Designing a minibinder against PatD

A phenylalanine sits among methionines on a helix of the cyanobacterial heterocyst frequency control protein PatD, with positively charged side chains toward either end of the patch. This was the target site for a 74-residue minibinder. All structures and binding effects described here were computed, and none was measured.

Target sequence: MMLFDEAIYGGLRSHSESMLAQVSEPGENCAGRAELQPIFAQLQQQFQQQIVTLNLEGLEGAIASLLASLHTEMGKQIRLLGMDLMFLQTARQPETRQQRLTQIGDRLRLLISYCDAAMSIGTKEEG

Starting binder sequence: PDFDSLDDLIDYMVLHYIFNMRFYGLDPEDPRLFDKLADSLIEVIEDWLGRPVDRAEMRRVLRARIRRLKRELS

This is the structural model for those sequences.
Amino acid sequence: MMLFDEAIYGGLRSHSESMLAQVSEPGENCAGRAELQPIFAQLQQQFQQQIVTLNLEGLEGAIASLLASLHTEMGKQIRLLGMDLMFLQTARQPETRQQRLTQIGDRLRLLISYCDAAMSIGTKEEG
Amino acid sequence: PDFDSLDDLIDYMVLHYIFNMRFYGLDPEDPRLFDKLADSLIEVIEDWLGRPVDRAEMRRVLRARIRRLKRELS
């Protein structure tokens, strides 16, 4: 029986970790954060092309329901993350910029936890 | 980016909001979507101005701009 490819969630997780590393860097190195937008574009593309399109038919009903809920929550966080990146880009005050970086970090940690939960659910399907 | 005026900042943010919602097939006029982001949008405006604004009035301004710019983009 073919299971869905859990590596899809691993890819999204990896993009999220890369962004998290950049927002977690201390100090004034603006060049260190120049990669946020390109990585987000890859993350967004990964979600839309591989996760939103994932066929959950054939999975046990409770499993399919949990994954659909996780995909909905992932989508909400990714959409809000896109707005947060714009908020960071427009922030003038150092305190405001730090608040946006913290918010972005929190969303990325949540997104990583959703990816981990989705992969964990996939390994429990036989139960 | 630098903005020459508050109107330019508002247009930038509102256009970004509209395109972001449309990318996910969502209606930018849906009040549940706007309500989640309204305080953050207003905080950008207050940061840019360096002072607080009347939040109820600014919500009305932002909603009206969303409707107008959504219509112009159609």

The binder faced the site with its first two helices. Each mutant was built on the best design so far, and its substitutions were kept only if predicted binding improved.

Against the starting design, L41E likely lost heavily on binding. In binder helix 2, L41 had rested against target F87. The mutant could not be placed reliably, but burying a charge beside an aromatic ring would plausibly be costly.

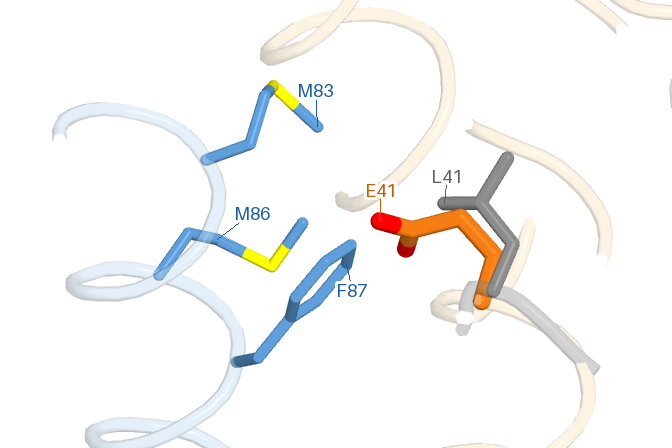
L41E laid onto the earlier pose near target M83, M86 and F87, with the old side chain gray, the new one orange and target residues blue. Here and below, any dashes link polar atoms that lie close in one sampled model; the discussion ignores those that don't recur across predictions.

The binder was next altered by N20Y, in helix 1. Its predicted grip loosened greatly. N20 had hydrogen-bonded to the backbone of target R79 and lain against M83. No dependable pose emerged for the mutant, perhaps because tyrosine was too large for such a close approach.

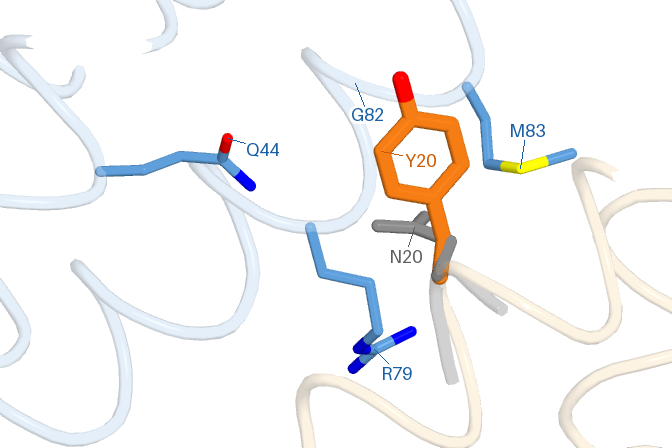
N20Y near target Q44, R79, G82 and M83.

Mutant K36E gave a large gain in predicted affinity. The lysine in helix 2 had held a positive charge close to target R79, whereas glutamate formed salt bridges with target K76 and R79. Repulsion had apparently become attraction, and this became the best design so far.

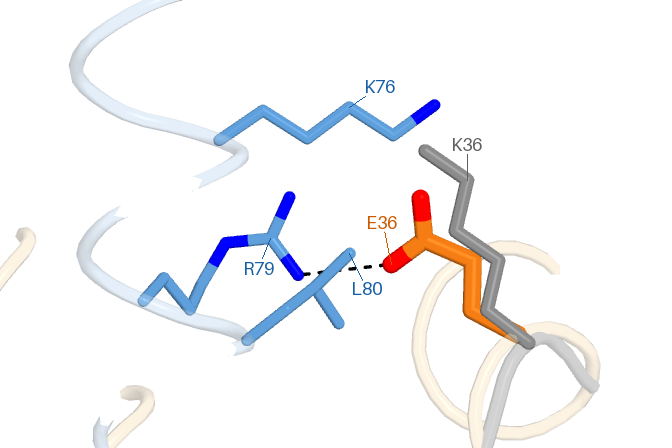
K36E near target K76, R79 and L80.

Following P1S/E36Q, the target was expected to be bound far worse than by the best design so far. Proline at the binder's N terminus had touched target Q89 and T90, while serine only grazed Q89. Glutamine hydrogen-bonded to target R79 and touched L80, but could not form salt bridges. The lost charge was a likely cause, though the two substitutions were not separated.

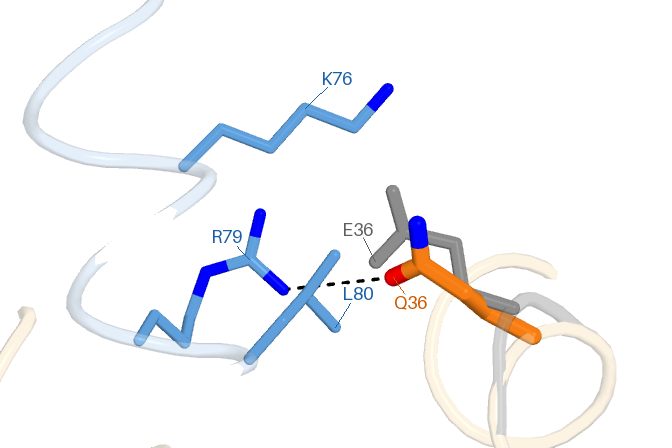
E36Q near target K76, R79 and L80.

Against the best design so far, Y17F likely tied on binding. Either ring reached from helix 1 to target M83, suggesting that the hydroxyl added little. The salt bridge from binder E36 to target K76 also disappeared, without evident cost.

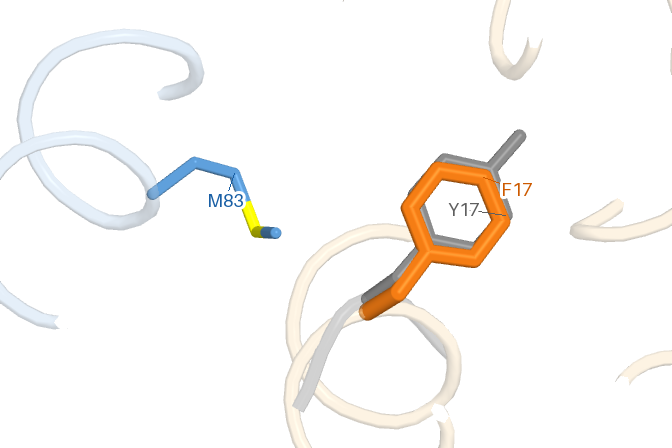
Y17F near target M83.

The binder was then changed by Y17M/D47Y. Its modelled hold weakened sharply, and its placement became uncertain. Y17 had touched target M83, while D47 in helix 2 had hydrogen-bonded to target T96 and the R92 backbone. A bulky tyrosine might disrupt that polar fit, but losing the ring at binder position 17 could also have mattered.

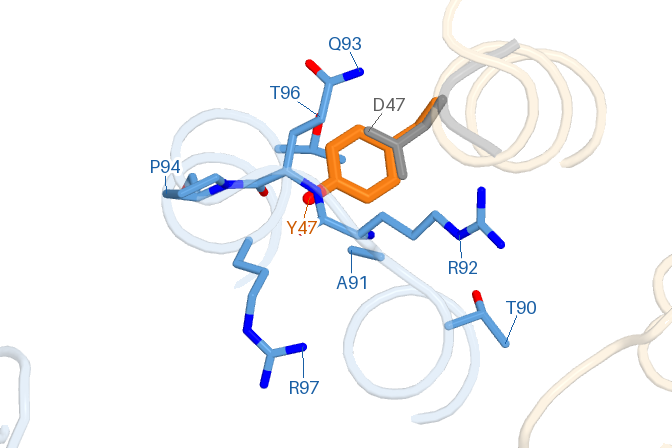
D47Y laid onto the earlier pose near target A91, R92, Q93 and T96.

Mutant Y24L brought a large loss in predicted affinity. Leucine in helix 1 retained the tyrosine's contacts with target Q48, I78 and R79, but not its hydrogen bond to Q44. Binder N20 picked up a bond to Q44, while, among other shifts, helix 2 lost links to target K76, F87 and R92. Nonpolar contact alone seemed a poor substitute for the tyrosine's reach and polar tip.

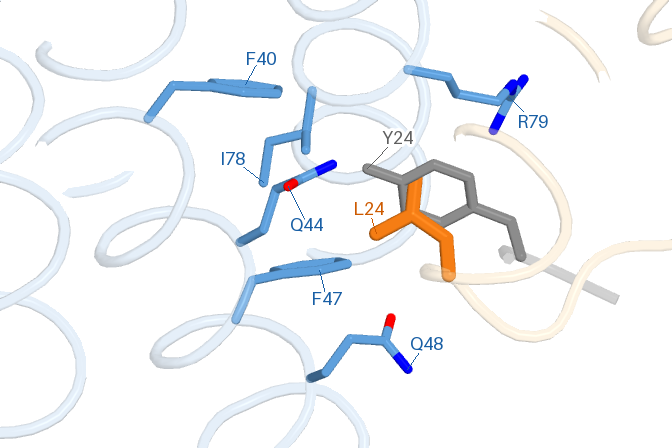
Y24L near target Q44, Q48, I78 and R79.

Following Y12F/L26A, binding was predicted to be weaker. Phenylalanine in helix 1 still lay against target M86 and T90 but lacked the hydrogen bond to Q89. In the binder's loop, alanine fell short of target R79, which L26 had touched. Either loss could have contributed.

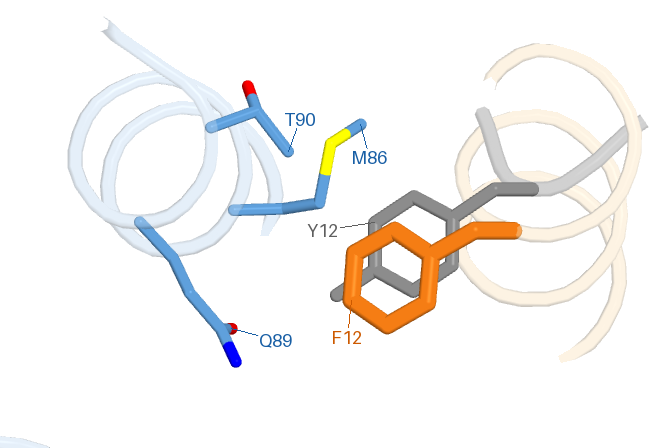
Y12F near target M86, Q89 and T90.

Compared with the best design so far, Y12S likely bound far less well. Serine kept none of the tyrosine's steady contacts with target M86, Q89 and T90, and binder P1 also parted from Q89. A hydroxyl was apparently of little use without the ring that carried it to the target.

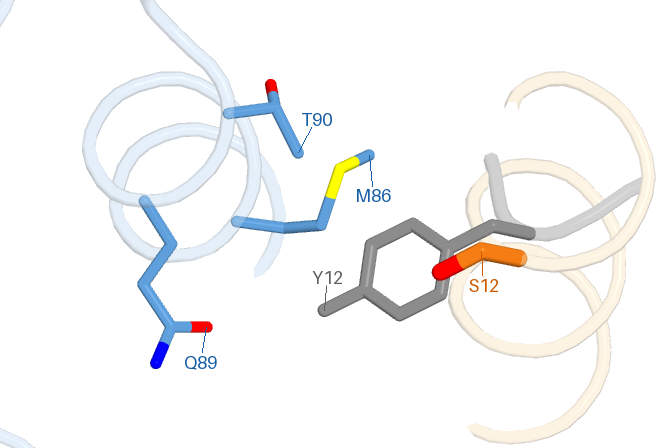
Y12S near target M86, Q89 and T90.

Helix 2 was altered by I42V/V44S. The binder's predicted grip tightened, and both substitutions were carried forward alongside K36E. Position 42 made no lasting target contact before or after. Position 44 exchanged contact with target F87 for a hydrogen bond to R100, and binder D47 gained contacts with target A91 and Q93. A small polar residue may suit this edge of the hydrophobic patch, although an indirect effect of I42V could not be excluded.

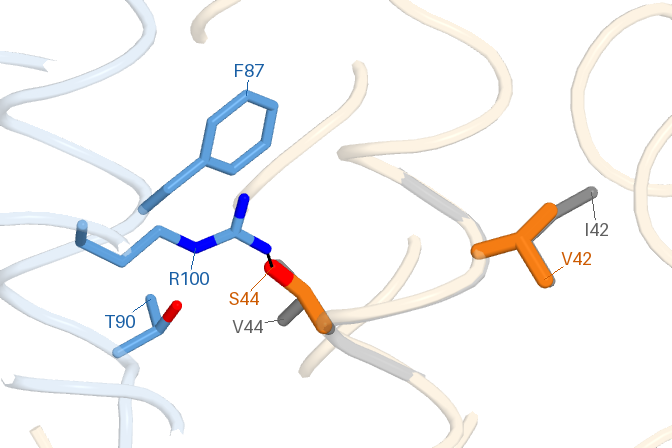
I42V/V44S with target F87, T90 and R100.

Mutant P1Y/W48G showed a loss in predicted affinity. Position 1 traded its contact with target Q89 for a backbone hydrogen bond to R92, while glycine in helix 2 gave up the tryptophan's packing and backbone bond with that arginine. Helix 1 gained some contacts, but binder F3 and L9 left target T90, and binder Y12 left target M86. Neither substitution could be blamed alone.

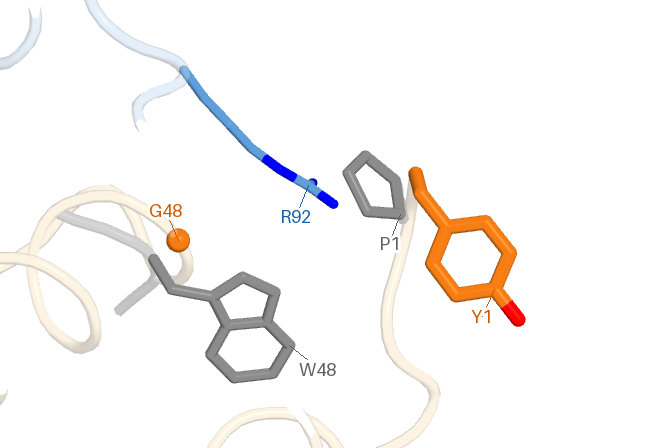
P1Y/W48G near target R92, with the old binder laid onto the new pose.

Following D2E, the target was expected to be bound about as well as before. The aspartate in the binder's N-terminal loop had formed a salt bridge with target R92, whereas glutamate found no steady partner. That bridge seemed to be worth little, as is common for charge pairs on flexible ends.

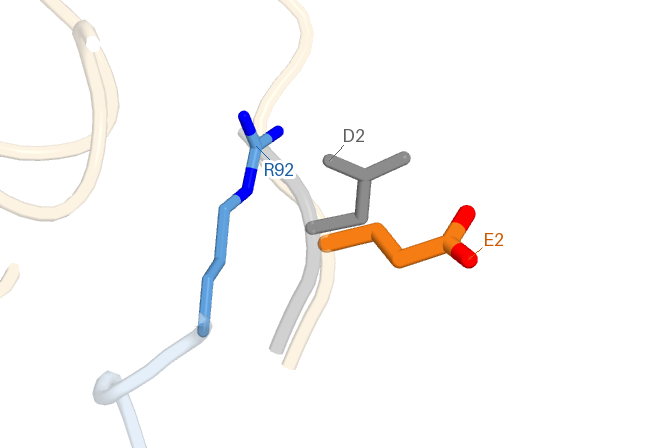
D2E near target R92.

Against the best design so far, P1E/L26P likely lost on binding. Glutamate replaced the proline's packing against target Q89 with hydrogen bonds, and the new loop proline still touched target R79. However, binder E36 lost its salt bridge to R79. That loss may have outweighed the new bonds, though which substitution caused it was unclear.

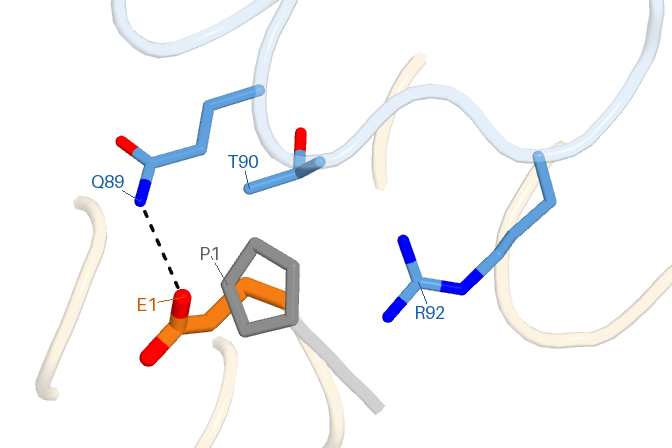
P1E near target Q89, T90 and R92.

The binder was altered by F23Y, in helix 1. Its computed grip stayed about the same. Both rings lay against target Q44 and Q48, and the added hydroxyl made no new bond despite these polar neighbours.

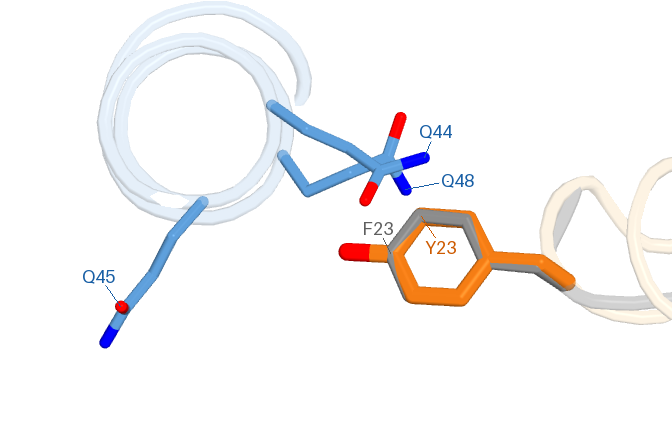
F23Y near target Q44, Q45 and Q48.

Mutant W48F came out roughly level in predicted affinity. Phenylalanine preserved both the packing against target R92 and the backbone hydrogen bond to it, so a smaller aromatic face seemed sufficient.

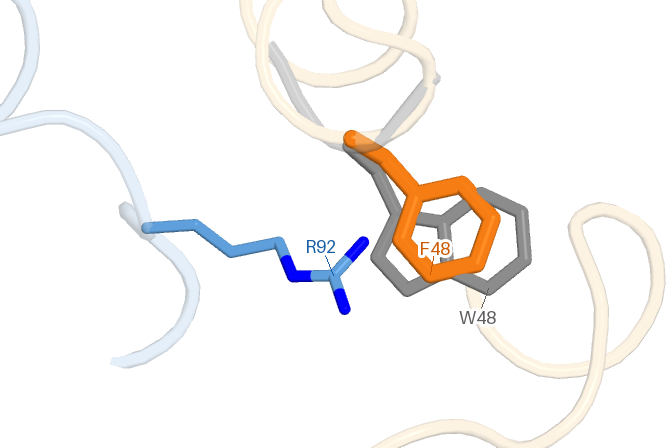
W48F near target R92.

Following M21E/W48D, binding was expected to be far weaker. Glutamate in helix 1 lost the methionine's contact with target R79, while aspartate replaced the tryptophan's contacts with a salt bridge to target R92. The binder shifted, bringing its Y17 onto target M86, F87 and T90 and breaking contacts near its own N terminus. Placing acids near arginines was apparently not enough to make up for lost packing.

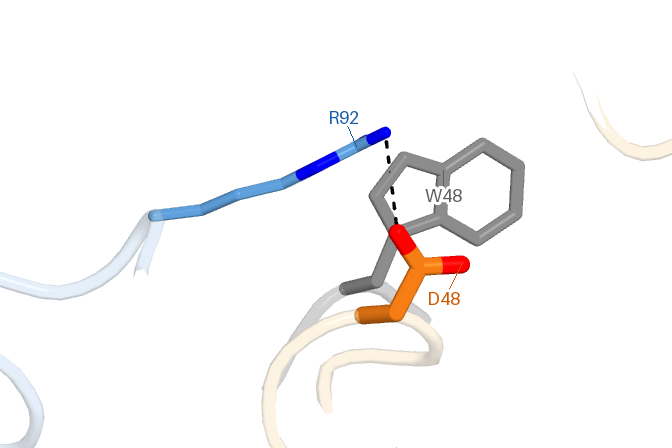
W48D near target R92.

Against the best design so far, E36W likely lost on binding. Tryptophan lay against target K76 and L80 but gave up the salt bridges to K76 and R79. Together with the lysine and glutamine results, this suggested that negative charge was what made position 36 useful.

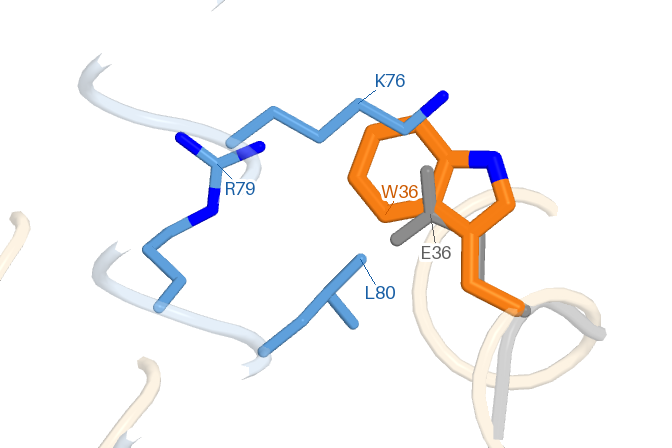
E36W near target K76, R79 and L80.

The best design overall carried K36E/I42V/V44S. It was predicted to bind far better than the start, and its interface was modelled with confidence.

Final binder sequence: PDFDSLDDLIDYMVLHYIFNMRFYGLDPEDPRLFDELADSLVESIEDWLGRPVDRAEMRRVLRARIRRLKRELS

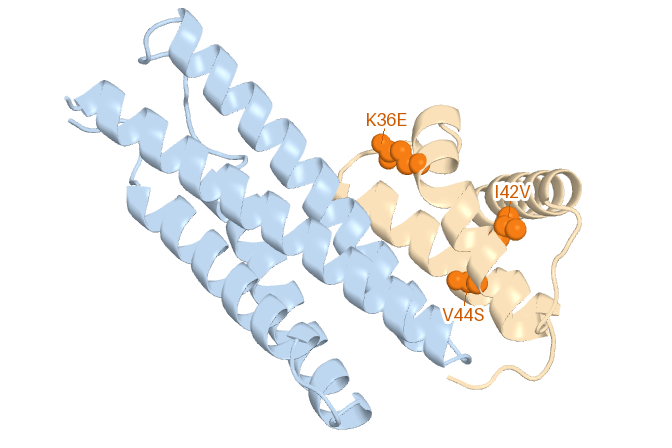
The final complex, with the target pale blue, the binder pale orange and the side chains that differ from the start as orange spheres.

The predictions favored a binder that covered target M83, M86 and F87 with nonpolar or aromatic side chains, here M13, Y17, L37 and L41. Around that core, they favored tyrosines at binder positions 12 and 24 to reach target Q89 and Q44, and compact N20 and D47 to bond with the target backbone. Binder position 36 did best with an acid facing target K76 and R79, position 48 with an aromatic ring against target R92, and position 44 with a serine facing target R100, at least alongside I42V.

Aromatic exchanges at binder positions 17, 23 and 48 were tolerated. The predictions argued against a charge at 41, bulk at 20, shorter side chains at 12 or 24, and a neutral or positive residue at 36. Less certainly, since the substitutions came together, they also discouraged trading the packing of binder M21 and W48 for acids.